# Fitting a nanobody to an iron-dependent repressor

One glutamate stands out on the target, an iron-dependent repressor DNA-binding domain protein from Eubacteriales. It projects from a helix and meets two tyrosines and an arginine of the starting nanobody, with a leucine one turn away.

Target sequence: MIEKKEIYESGEDYLEAILMLSQTLDRVRAIDIVHKLGYSKPSVSIAMKNLKAKGFVEVIRNTITLTPKGLEIAEKMYERHKWVSEFFKTLGVPEDIATSDACKLEHHFSDETFNTLKKYFSNTEKLKNYIDSY

Starting nanobody: EVQLVESGGGVVQPGGSLRLSCAASGFTLSRHVMYWYRQAAGIERELIASINPSGVERYADSVKGRFTISRDNSENTMYLQMNSLRAEDTGLYYCVKIRTPKDPPSPSPYVWGQGTLVTVSS

All structures and binding outcomes here are computed, and none has been measured. Residues are numbered sequentially along each chain, not by an antibody scheme. Each mutant is made from the running best, initially the starting nanobody, and compared with it.

## Mutant 1

The binder's Tyr110, in CDR3, rests against target Leu71 and Glu75 and hydrogen-bonds to the glutamate. Would a mutant with phenylalanine in place of Tyr110 beat the running best?

Prediction: Most likely, yes, and it becomes the running best. Phe110 loses the hydrogen bond but keeps the packing, while binder Asn52, Ile98 and Arg99 gain contacts with target Ile60, Leu71 and Gln23, respectively. The hydroxyl may cost more to pull out of water than its bond repays.

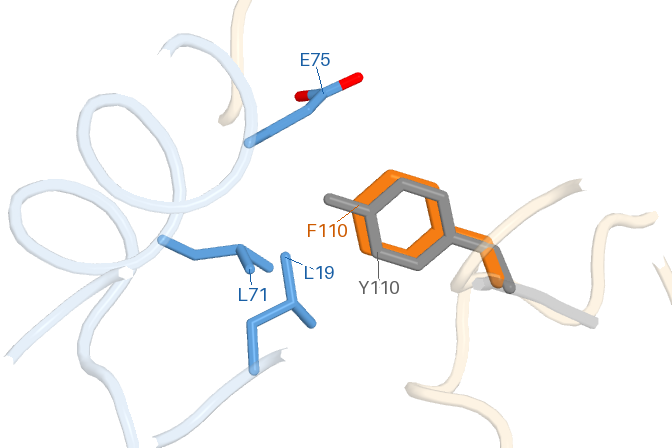
Phenylalanine (orange) in place of Tyr110 (gray), with target Leu19, Leu71 and Glu75 (blue). Dashes in these pictures mark polar contacts in a single prediction; some don't hold up in repeat predictions, and the text doesn't count them.

## Mutant 2

Binder Ser108, in CDR3, only grazes target Gln23. How does asparagine in place of Ser108 affect the bound state?

Prediction: It is destabilised, so serine stays. Asn108 finds no lasting partner, binder Arg99 loses a hydrogen bond to target Gln23, and binder Pro109 leaves target Leu19. The larger side chain may shift the loop.

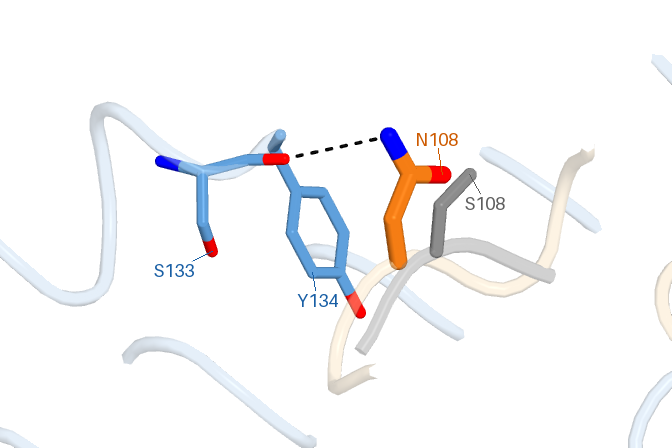
Asparagine in place of Ser108, with target Ser133 and Tyr134.

## Mutant 3

Binder Tyr35, in CDR1, hydrogen-bonds to the backbone of target Leu66 and leans on Leu71. Should the mutant with isoleucine in place of Tyr35 bind worse than the running best?

Prediction: Yes, far worse, and it is dropped. No reliable bound arrangement emerges. Isoleucine is hydrophobic, but it has no hydroxyl to offer the target backbone and is probably too short to fill the space.

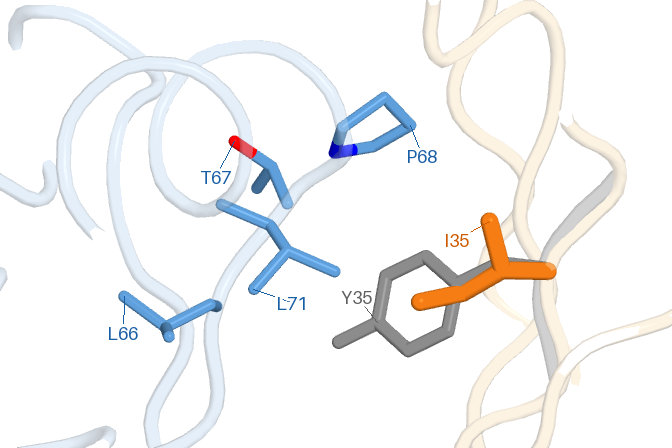
Isoleucine in place of Tyr35, overlaid on the earlier pose, with target Leu66 and Leu71.

## Mutant 4

While binder Tyr35 bridges target Leu66 and Leu71, Thr100 in CDR3 only brushes target Ser22. Does valine in place of both Tyr35 and Thr100 enhance binding?

Prediction: No, it greatly reduces expected binding, and neither substitution is kept. The nanobody cannot be placed with confidence. Losing the tyrosine is the likelier cause, though this pair cannot separate the two effects.

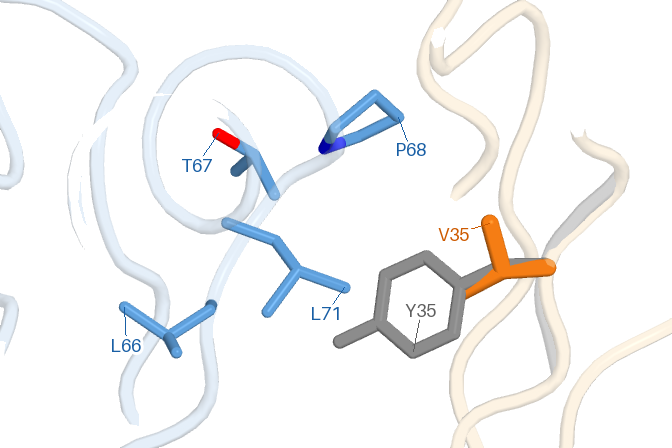
Valine in place of Tyr35, overlaid on the earlier pose, with target Leu66 and Leu71.

## Mutant 5

Binder Phe110 lies against target Leu71 and Glu75. What is the net effect of arginine in place of Phe110?

Prediction: A large net loss in modelled binding, so phenylalanine stays. A salt bridge to Glu75 might seem possible, but no convincing complex forms. A charged group is probably a poor cover for Leu71.

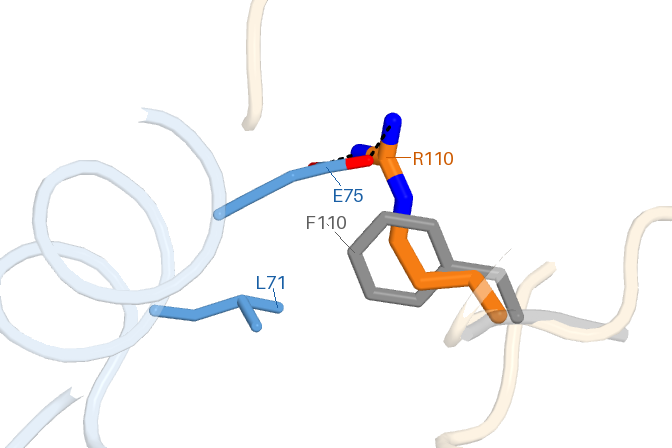
Arginine in place of Phe110, with target Leu71 and Glu75.

## Mutant 6

Binder Arg58, in CDR2, forms a salt bridge with target Glu58 and contacts Thr67 and Pro68. Binder Arg99, in CDR3, hydrogen-bonds to target Gln23. Would histidine in place of Arg58, together with serine in place of Arg99, disrupt binding?

Prediction: No, computed binding improves, and both substitutions enter the running best. His58 hydrogen-bonds to Glu58 and still meets Thr67 and Pro68, while Ser99 makes only faint contact. Binder Val56 settles against target Glu58 and Ile60, although some packing elsewhere is lost. The loops may sit more comfortably, but this mutant alone cannot credit either substitution.

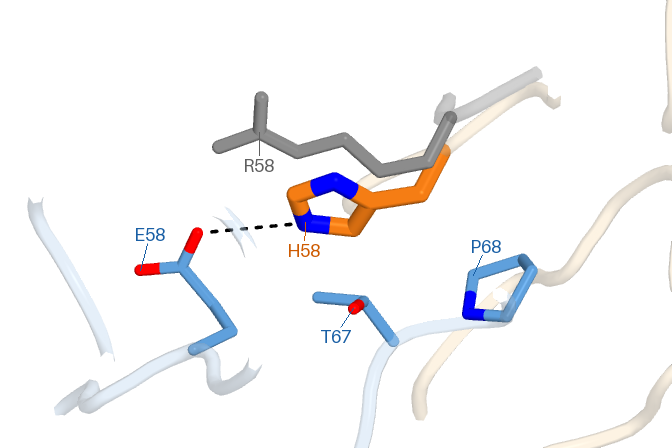
Histidine in place of Arg58, with target Glu58, Thr67 and Pro68.

## Mutant 7

Binder Pro109, in CDR3, sits against target Leu19 and Tyr78. If built with alanine in place of Pro109, would the nanobody beat the running best?

Prediction: Probably not; they would be about even, and proline stays. Alanine touches the same residues, suggesting that a small nonpolar side chain suffices without proline's rigid ring.

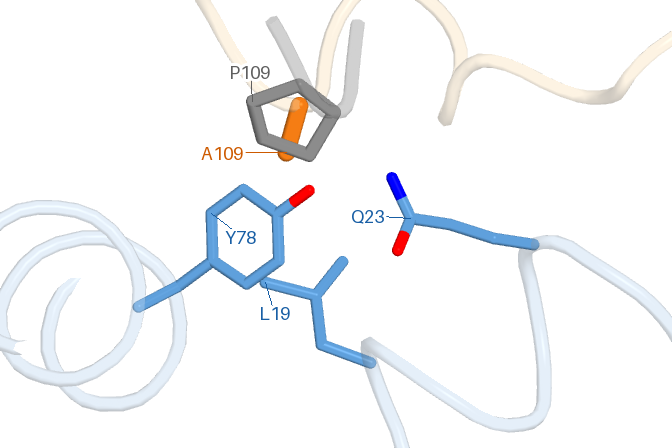
Alanine in place of Pro109, with target Leu19, Gln23 and Tyr78.

## Mutant 8

Binder Ser99 lightly touches target Ser22 and Gln23. What does aspartate in place of Ser99 do to the bound state?

Prediction: It is strongly destabilised, and serine stays. The model yields no trustworthy complex, and serine's sparse contacts do not explain so large a loss. Aspartate may bury an unpaired charge or reshape CDR3.

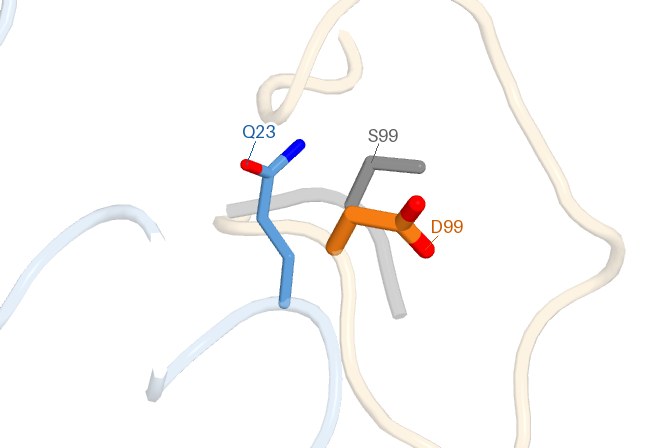
Aspartate in place of Ser99, overlaid on the earlier pose, with target Gln23.

## Mutant 9

Binder His58 hydrogen-bonds to target Glu58 and rests on Thr67 and Pro68. Should the nanobody bind worse with arginine back in place of His58?

Prediction: No, about the same, and the running best keeps histidine. Arginine restores the salt bridge, and binder Ser99 gains a hydrogen bond to target Gln23. Since either residue serves at position 58, the gain in mutant 6 probably owes more to serine at 99.

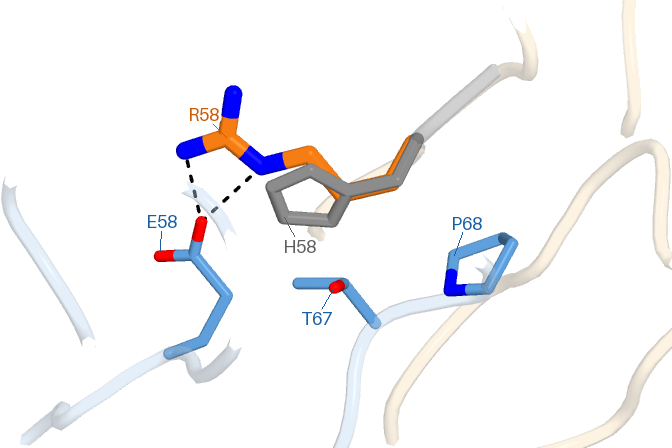
Arginine in place of His58, with target Glu58, Thr67 and Pro68.

## Mutant 10

Binder Tyr35 still links the backbone of target Leu66 with Leu71. Does arginine in place of Tyr35 enhance binding?

Prediction: No, expected binding falls sharply, and tyrosine stays. The mutant has no well-defined position on the target. Arginine has length and hydrogen-bond donors, but its flexible, charged side chain apparently cannot stand in for a neutral ring.

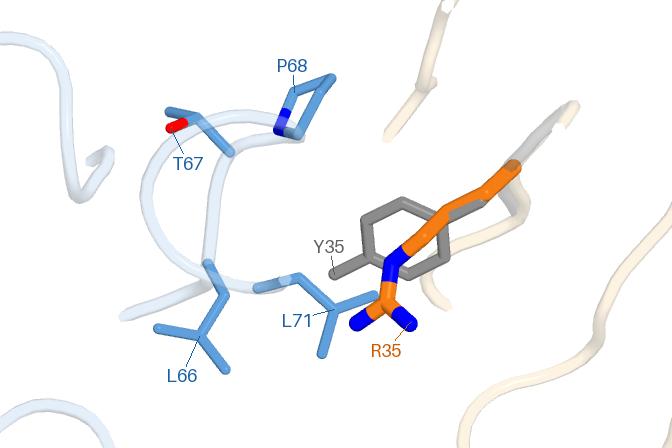
Arginine in place of Tyr35, overlaid on the earlier pose, with target Leu66 and Leu71.

## Mutant 11

Binder Phe110 touches target Leu71 and Glu75 without hydrogen bonding. What is the net effect of histidine in place of Phe110?

Prediction: A large net loss in computed binding, so the mutant is set aside. His110 keeps both contacts and even adds a hydrogen bond to Glu75. As with tyrosine, burying a polar group here seems to cost more than the bond returns.

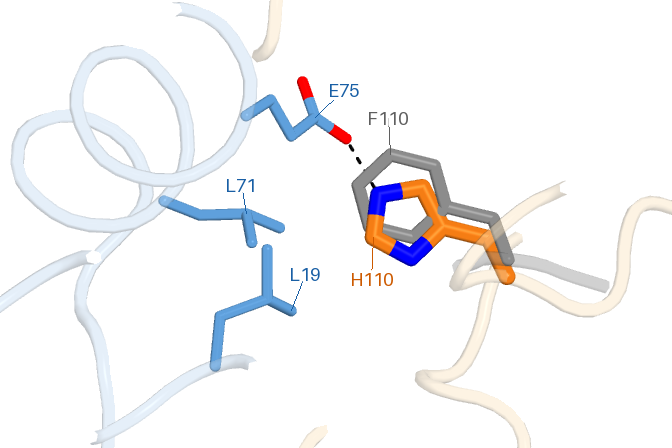
Histidine in place of Phe110, with target Leu19, Leu71 and Glu75.

## Mutant 12

Binder Asn52, in CDR2, skims target Glu58, Ile60 and Thr65. Would aspartate in place of Asn52 disrupt binding?

Prediction: No, modelled binding looks undisturbed, and asparagine stays. Asp52 remains at the fringe of Glu58 and Ile60, while binder Val56 loses its contact with Glu58. The new charge is probably too loosely engaged to matter.

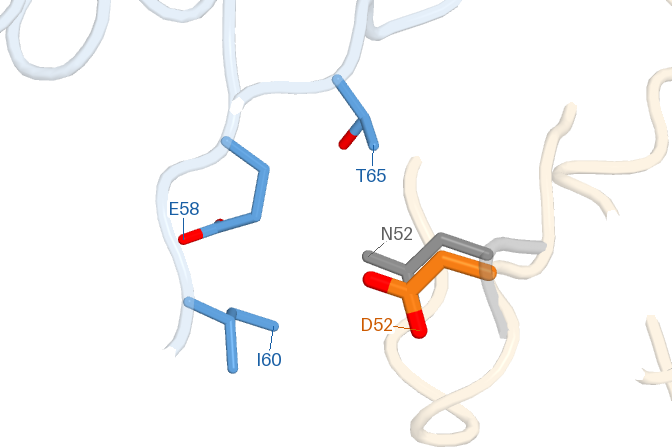
Aspartate in place of Asn52, with target Glu58, Ile60 and Thr65.

## Mutant 13

Binder Ser54, in CDR2, rests against target Ile60. Would a mutant with aspartate in place of Ser54 beat the running best?

Prediction: Most likely, yes, and it becomes the running best. Asp54 keeps the Ile60 contact and forms a salt bridge with Arg61 in a target loop. That added charge pair is the likely source of the gain.

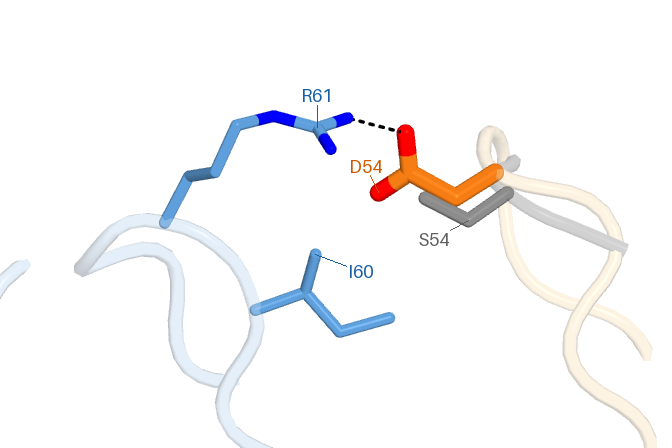
Aspartate in place of Ser54, with target Ile60 and Arg61.

## Mutant 14

The ring of binder Phe110 lies across target Leu71 and Glu75. How does leucine in place of Phe110 affect the bound state?

Prediction: It is essentially unaltered, and phenylalanine stays. Leucine makes the same contacts, which suggests that this position needs nonpolar bulk more than aromaticity.

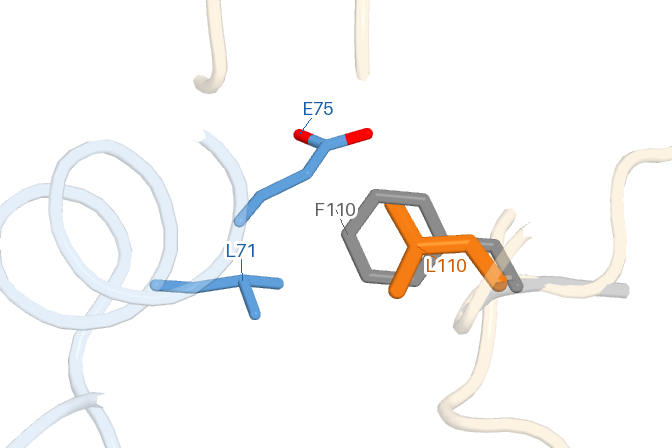
Leucine in place of Phe110, with target Leu71 and Glu75.

## Mutant 15

Binder Tyr35 retains its bond to target Leu66 and its contact with Leu71. Should valine in place of Tyr35, this time alone, make the nanobody bind worse?

Prediction: Yes, far worse, and the running best is unchanged. No dependable complex emerges. Valine presumably lacks the reach and hydroxyl needed here, and this substitution is enough to account for the loss in mutant 4.

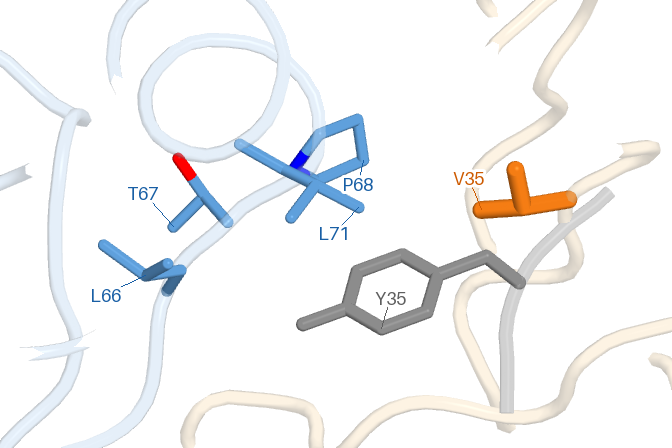
Valine in place of Tyr35, with target Leu66, Thr67, Pro68 and Leu71.

## Mutant 16

Binder Val56, in CDR2, contacts target Glu58 and Ile60. Binder Ile98, in CDR3, nestles against target Leu19, Ser22 and Gln23. Does arginine in place of Val56, with tryptophan in place of Ile98, enhance binding?

Prediction: No, expected binding drops steeply, and neither is kept. The nanobody's placement becomes uncertain. Either larger side chain could crowd the interface, and the blame cannot be divided.

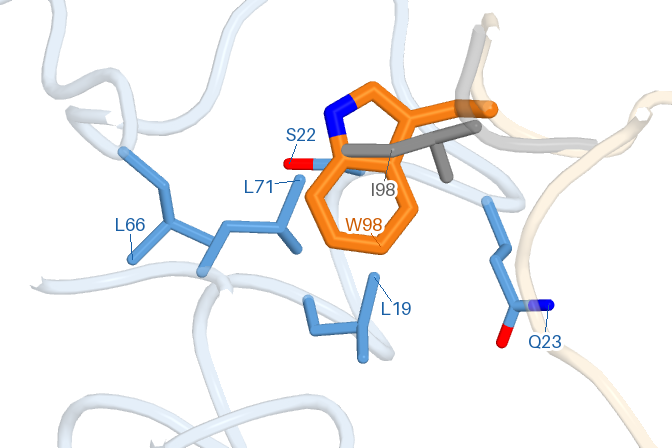
Tryptophan in place of Ile98, overlaid on the earlier pose, with target Leu19, Ser22 and Gln23.

## What this target wants

The overall best is mutant 13, which carries Asp54, His58, Ser99 and Phe110 and is predicted to bind far better than the start.

Final nanobody: EVQLVESGGGVVQPGGSLRLSCAASGFTLSRHVMYWYRQAAGIERELIASINPDGVEHYADSVKGRFTISRDNSENTMYLQMNSLRAEDTGLYYCVKISTPKDPPSPSPFVWGQGTLVTVSS

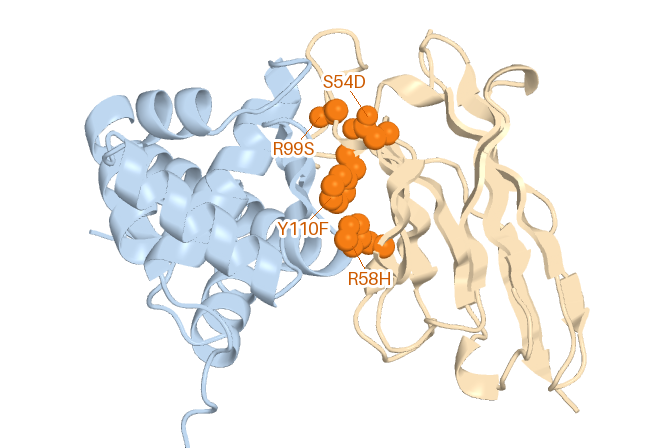
The final complex, with the target pale blue, the binder pale orange and side chains that differ from the start as orange spheres.

The predictions favour a binder that covers target Leu71 with tyrosine at position 35, which also bonds to the Leu66 backbone, and with phenylalanine or leucine at 110. In the modelled complex, framework Tyr37 and Arg45 give target Glu75 its polar partners, and framework Leu47 lies against target Pro68, Leu71 and Glu72, though no mutant tests these positions.

Around that core, the predictions favour aspartate at binder position 54 to pair with target Arg61, histidine or arginine at 58 facing target Glu58, serine at 99 and 108, and proline or alanine at 109. They disfavour isoleucine, valine or arginine at 35, aspartate at 99, and enlarging 56 and 98 together. They also argue against polar or charged side chains at 110, even those that can hydrogen-bond to the target's glutamate.